A binder for this site on the VCBS repeat-containing protein from Bacteroidota faces a mixed chemical problem. Greasy side chains lie among loops bearing charges and exposed backbone, and any polar group that gets covered gives up its hydrogen bonds to water.

The target sequence: MKQIFKFYILLILGFLSSNSFCQNYNHIVFEVYGDLNKDGLADLVLVKEENKDKHNPFLLEIKFQEKDKSYRTVLSSETAVVDKFTGEDKITICLLESIEIKKGILIFNQSLIRGTFKHKFRFQKNNFELIGIHFNSANPGYFLTVDYNLSTGKMIEVKRAYETDKIIEENITIEKITPLPNLKKFNPLDHLY

The starting minibinder, 87 residues long: MKKLDPEKLAGKYLEIDENGDLVLVDENGNVVKIFDEPFEEIAMMFLGVYKKLPKEQAKSQIEALIEFFKKKGEEEFARLFESLLKQ

In silico complex, binder last:
């Protein structure tokens, strides 16, 4: 009776330990420092992956540095970085290539099947707001470049011929979005431009 | 890139024309759009919209996209929409 009871306790503890190992984003794939909130202290942006899930999802965390040098988490998102694999057949449709912080602007650089795009966020109104998009795509007969300033609404679309690098079409429009998209509830694929 | 409005898609179908182009056809059989956008933009236009359409119409559009991308040799885009059809 004592030996059987010890056996069951050991099995239960073993199961609990196994479950703990399976639950977290445990691999850092990006770690970037820079001042995001204009307080002169370098803040931290982390992207972690969960590679045991068939879709290899990511967790984005943003932490502000406090005066005592500790970090406070101010954003956590499971949607702001597209999963490495989409669908039952594990297709990579979008891949985060790098993160930059330039003059307080948070920049996500991403690849697509036939192009690239950037999302630029500024910390304002107590949120990370989307202020800029740059999109490139390779197409039959032309390159498309789109530069979208969401703060002003100005969108510039340029088509260039491959062989000549000549502009074959240029379109400039004003497309205001109010309120600006928020990183907290953000899916990059909704905003190619 | 103009986002497709689901209300503008209601009552319309995707087809592949004689030239191998993806076209949007209204309920009277008139072609109202020829898709000349990059394959990336075409794929993303429909990736976000299909859940907002009537179920039969959404399935028909996904099937047309699969055929279109297969004809163009775009296996990754075709598999993307095949994967969505499996839901």
């Amino acid at each position: 009776m004592k030996q059987i009871f010890k056996f069951y306790i050991l099995l239960i503890l073993g199961f609990l330990s196994s479950n703990s190992f399976c639950q977290n984003y445990n691999h850092i794939v990006f770690e970037v420092y820079g001042d995001l909130n204009k307080d002169g202290l370098a803040d931290l942006v982390l992207v972690k992956e969960e590679n045991k899930d068939k879709h290899n999802p990511f967790l984005l965390e943003i932490k502000f540095q406090e005066k005592d040098k500790s970090y406070r988490t101010v954003l956590s998102s499971e949607t702001a970085v597209v999963d490495k694999f989409t669908g039952e057949d594990k297709i990579t449709i979008c891949l985060l290539e790098s993160i930059e912080i330039k003059k307080g602007i948070l920049i996500f650089n991403q690849s697509l099947i036939r192009g690239t795009f950037k999302h630029k966020f500024r910390f304002q109104k107590n949120n990370f707001e989307l202020i800029g998009i740059h999109f490139n795509s390779a197409n039959p007969g032309y390159f498309l470049t789109v530069d979208y300033n969401l703060s002003t609404g100005k969108m510039i679309e340029v088509k260039r011929a491959y062989e000549t690098d000549k502009i074959i079409e240029e379109n400039i429009t004003i497309e205001k979005i109010t309120p600006l998209p928020n990183l907290k509830k953000f899916n990059p694929l909704d905003h190619l431009y | 890139m103009k986002k497709l409005d689901p209300e503008k898609l209601a009552g319309k179908y995707l087809e592949i024309d004689e030239n191998g182009d993806l076209v949007l056809v209204d309920e009277n059989g008139n072609v109202v759009k020829i898709f000349d956008e990059p394959f990336e933009e075409i794929a993303m236009m429909f990736l976000g919209v299909y859940k907002k359409l009537p179920k039969e119409q959404a399935k028909s559009q996904i099937e047309a996209l699969i055929e279109f991308f297969k004809k163009k040799g775009e296996e990754e885009f075709a598999r993307l929409f095949e994967s969505l059809l499996k839901q």

All structures here were generated by a model, and the effects on binding were predicted from them rather than measured. Each mutant was compared with the template, meaning the best design up to that point. Residues belong to the binder unless assigned to the target.

## Mutant 1: E40→D

In helix 1, E40 lay against target L112 and I113 and hydrogen-bonded to the backbone of target I113 and R114. With aspartate, predicted affinity was much higher, and this mutant became the template.

D40 kept those bonds, added one to the backbone of target G115, and packed against target L112 and R114. Being one carbon shorter probably seated the carboxylate more snugly against this stretch of backbone.

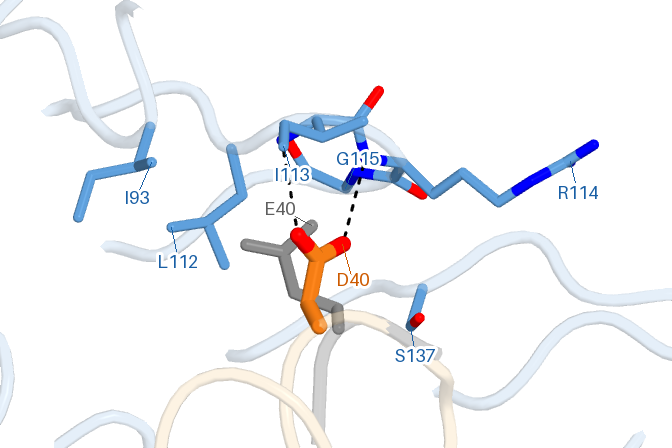
E40→D beside target L112, I113, R114 and G115, with the old side chain gray, the new one orange and target residues blue. Dashes in these pictures mark polar contacts in a single prediction; only those that persist from model to model count as bonds in the text.

## Mutant 2: S83→N

S83, in helix 3, hydrogen-bonded to the backbone of target E88 and D89. Asparagine was predicted to reduce binding sharply, so serine stayed.

The mutant could not be placed reliably on the target. One guess is that the amide was too bulky so close to the loop.

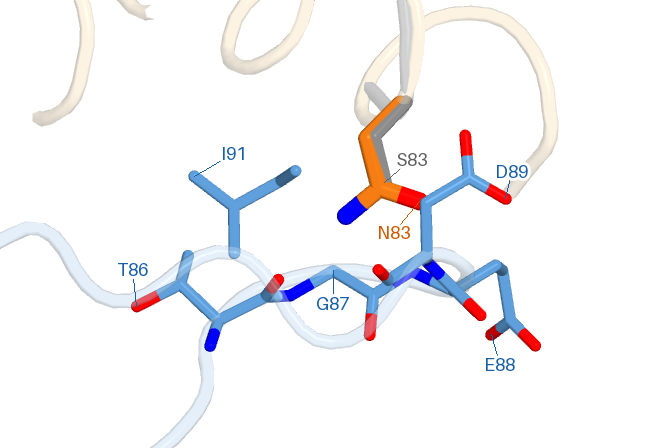
S83→N laid onto the template's pose, near target E88 and D89.

## Mutant 3: K2→L

The loop residue K2 had no consistent partner on the target. With leucine there, binding was expected to persist about unchanged, and the template kept its lysine.

L2 found no steady partner either. Neighbouring K3 lost its salt bridge to target D190, apparently at little cost.

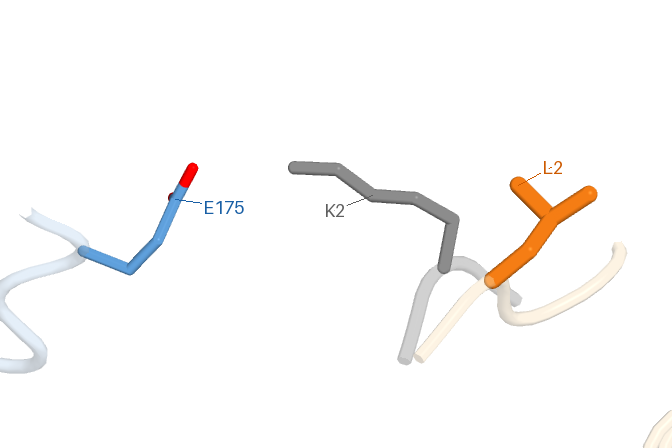
K2→L, shown with target E175.

## Mutant 4: D40→Q

D40 held the target backbone from I113 through G115. The glutamine form performed worse than the template in the predictions and was set aside.

Q40 still bonded to target I113 and R114 but missed G115, and nearby F39 lost a backbone hydrogen bond to target N139. Extra length, loss of charge or both may have spoiled the fit.

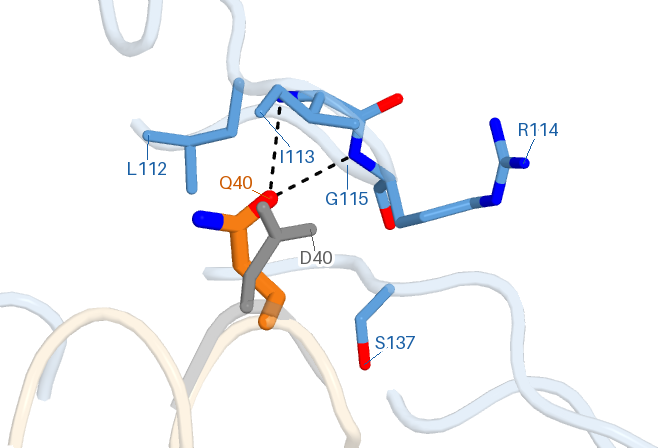
D40→Q beside target I113, R114 and G115.

## Mutant 5: L80→F

L80, in helix 3, rested on target I91 and I93. Phenylalanine was a predicted gain for binding and joined D40 in the template.

F80 retained both partners and also reached target T86, suggesting that the larger ring covered this patch more fully. Elsewhere, D40 gained a hydrogen bond to target S137, and Q87 met target G87.

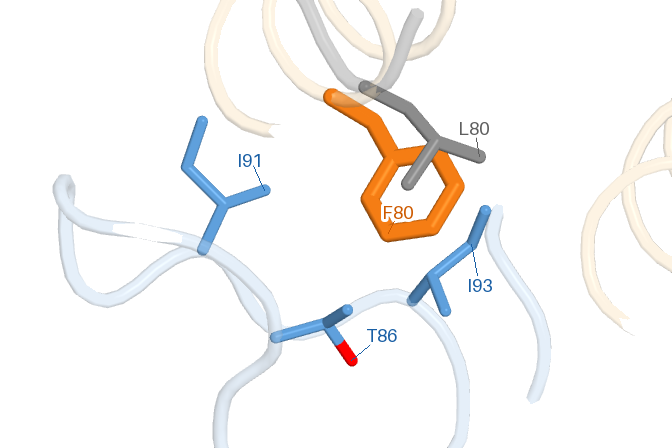
L80→F with target T86, I91 and I93.

## Mutant 6: D40→K

D40 now bonded to target S137 as well as the I113–G115 backbone. With lysine in its place, computed binding went down steeply, and aspartate remained.

No trustworthy complex emerged. A long, positive side chain cannot accept hydrogen bonds as a carboxylate does, and target R114 may also have repelled it.

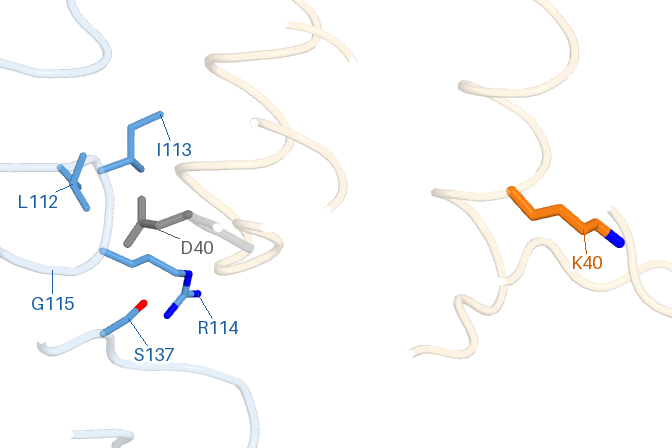
D40→K overlaid on the template's pose, near target R114, G115 and S137.

## Mutant 7: E74→Q

From a binder loop, E74 formed a salt bridge with target R114. The glutamine variant had similar predicted affinity and was not carried forward.

Q74 hydrogen-bonded to the same arginine, so a neutral polar partner seemed to serve about as well as a charged one.

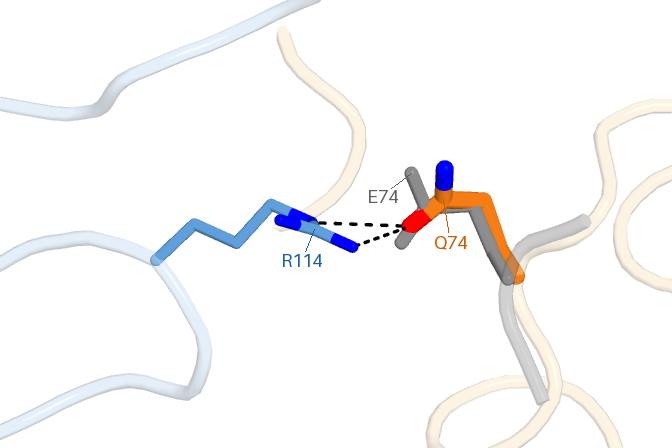
E74→Q next to target R114.

## Mutant 8: M44→L

M44, in helix 1, sat among target I93, L189 and L192. Leucine boosted modelled binding and entered the template alongside D40 and F80.

L44 preserved those contacts and added target L112 and F117. Its branched shape probably filled this hydrophobic patch better than unbranched methionine. Among other shifts, D36 gained a backbone hydrogen bond to target Y142, while M1 let go of target L192 and Y193.

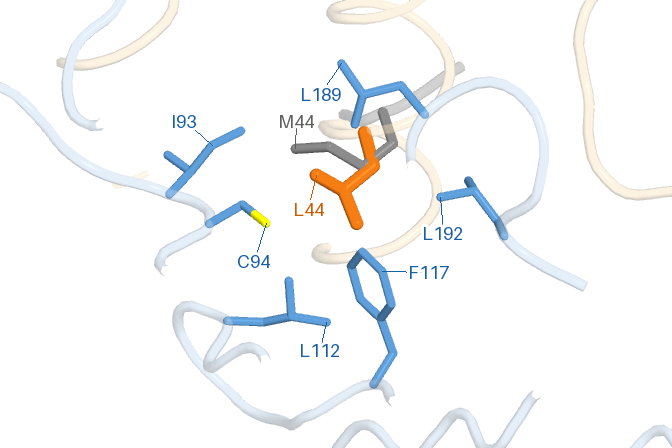
M44→L among target I93, L112, F117, L189 and L192.

## Mutant 9: Q87→N

Q87, the binder's last residue, leaned on target E88. After shortening to asparagine, binding was expected to hold roughly steady, and the template was left alone.

N87 still touched target E88 and now hydrogen-bonded to it. At a chain end, such a bond may do little more than replace one to water.

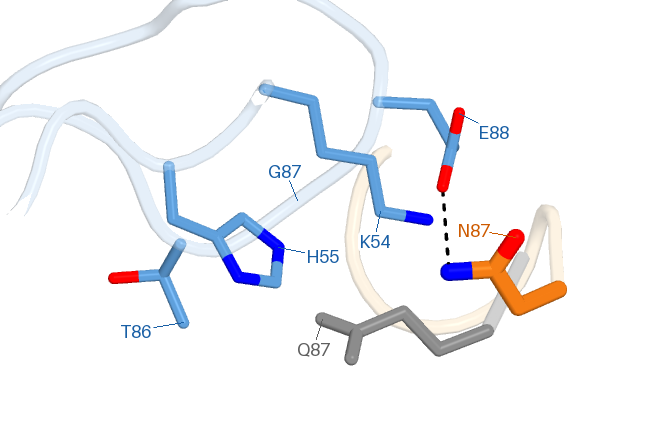
Q87→N near target T86, G87 and E88.

## Mutant 10: E37→K

E37, in the loop before helix 1, only grazed target N139 and Y142. The lysine form was predicted to perform on a par with the template and was not adopted.

K37 brushed the same residues plus target Y193, while D36 lost its bond to target Y142. The sign of the charge seemed to matter little here.

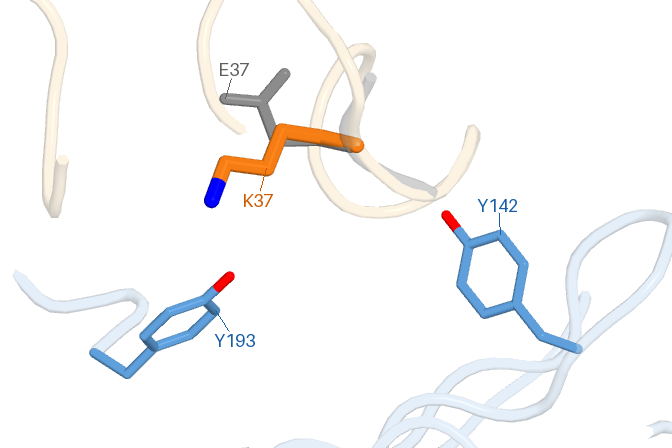
E37→K with target Y142 and Y193.

## Mutant 11: S83→H

S83 nestled against target D89, bonding to its backbone and that of target E88. Histidine was a large predicted loss for binding, so serine was retained.

H83 touched target T86, G87, D89 and I91 and formed new hydrogen bonds, but the original backbone bonds were gone. As with asparagine, a larger side chain likely disturbed the close fit that serine allowed.

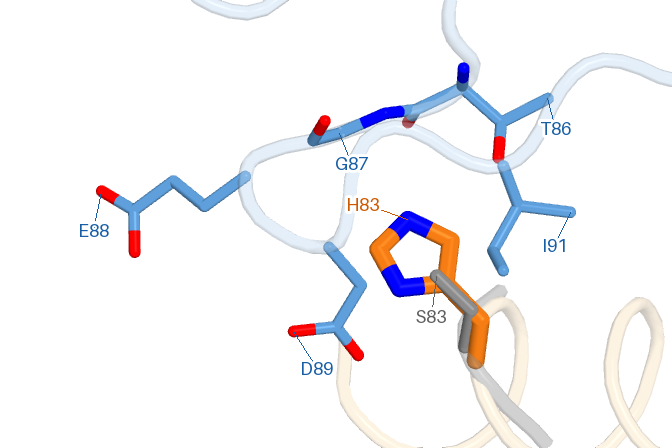
S83→H beside target T86, G87, E88, D89 and I91.

## Mutant 12: D40→R

Besides making its hydrogen bonds, D40 packed against target L112, R114 and S137. With arginine, predicted binding fell a long way, and the replacement was dropped.

The modelling gave no dependable arrangement to inspect. The result echoed lysine, suggesting that long, positive side chains suit this spot poorly.

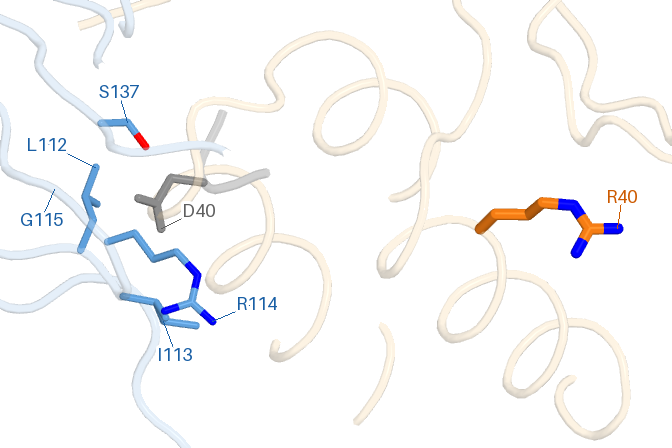
D40→R superimposed on the template's pose, near target L112, R114 and S137.

## Mutant 13: L47→I

L47, in helix 1, contacted target T86, I93 and L189. Computed affinity with isoleucine was far lower, and leucine stayed.

I47 reached only target I93, and K52 lost its salt bridge to target D190. Isoleucine branches closer to the backbone than leucine, which probably left it unable to span the patch.

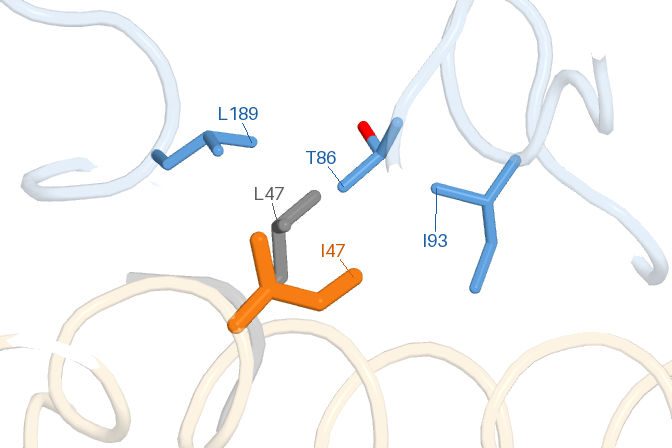
L47→I with target T86, I93 and L189.

## Mutant 14: E37→D

E37 made only glancing contact with target N139 and Y142. Aspartate reduced predicted binding severely, leaving the template as it was.

No reliable bound structure was obtained. The faint contacts of E37 do not explain this result, especially as lysine was tolerated.

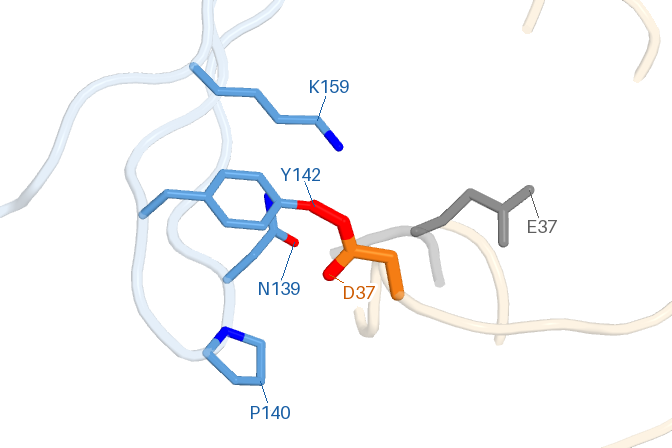
E37→D placed on the template's pose, near target N139, P140 and Y142.

## Mutant 15: F77→L

F77, in helix 3, lay against target I113. With leucine, the grip on the target was expected to stay much the same, and the template kept phenylalanine.

L77 touched both target I93 and I113, while D40 lost its bond to the backbone of target I113. These changes may have offset each other.

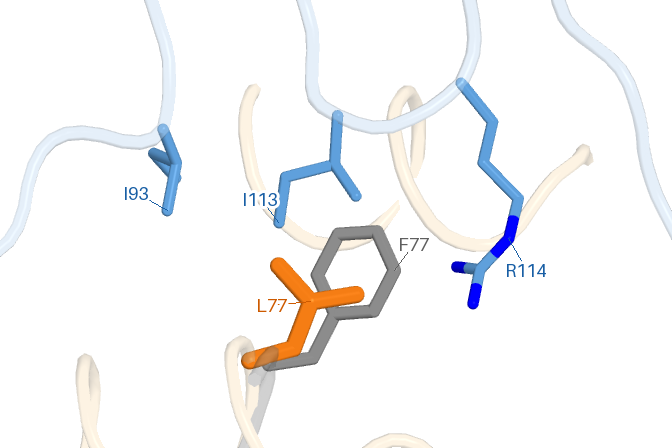
F77→L beside target I93, I113 and R114.

## Mutant 16: D40→Q

This replacement came up again, now with F80 and L44 present and D40 bonded to target S137 and the I113–G115 backbone. The glutamine form performed far worse than the template in the predictions and was not kept.

Q40 bonded to target I113, R114 and S137 but again missed G115. P38 also lost contact with target S137 and L144, and D36 with target Y142, hinting that the longer side chain displaced the preceding binder loop.

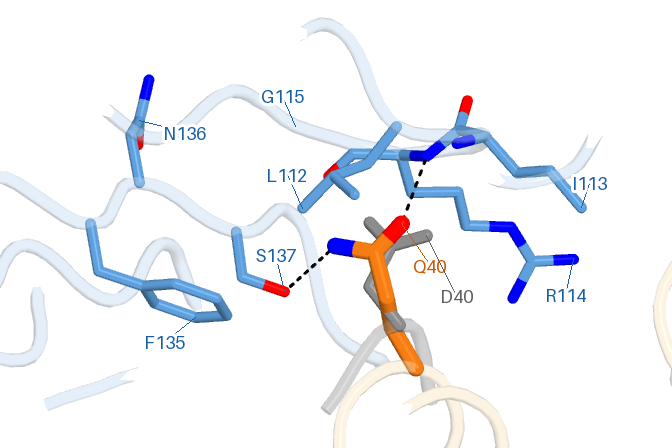
D40→Q among target I113, R114, G115 and S137.

## What this target wants

The best design carried E40→D, L80→F and M44→L. It was predicted to bind far better than the start, with a confidently modelled interface.

Its sequence: MKKLDPEKLAGKYLEIDENGDLVLVDENGNVVKIFDEPFDEIALMFLGVYKKLPKEQAKSQIEALIEFFKKKGEEEFARFFESLLKQ

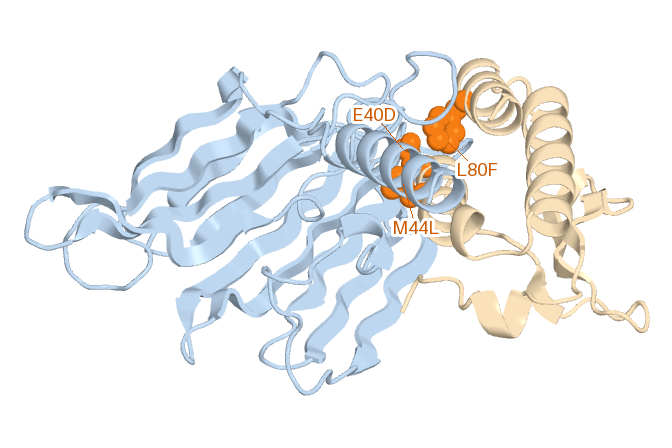
The final complex, with the target pale blue, the binder pale orange and the side chains changed by E40→D, M44→L and L80→F as orange spheres.

The predictions favored short polar side chains where the binder met target backbone: aspartate at 40 for target I113–G115, and serine at 83 for target E88 and D89. On the hydrophobic surface around target I93, they favored leucine at 44 and 47 and phenylalanine at 80. Positions 2, 74, 77 and 87 each tolerated the one replacement tried.

They argued against longer or positive side chains at 40, bulkier ones at 83, isoleucine at 47 and, for unclear reasons, aspartate at 37. Length and branching deserved as much attention as chemical class, since even conservative replacements could shift predicted binding a long way.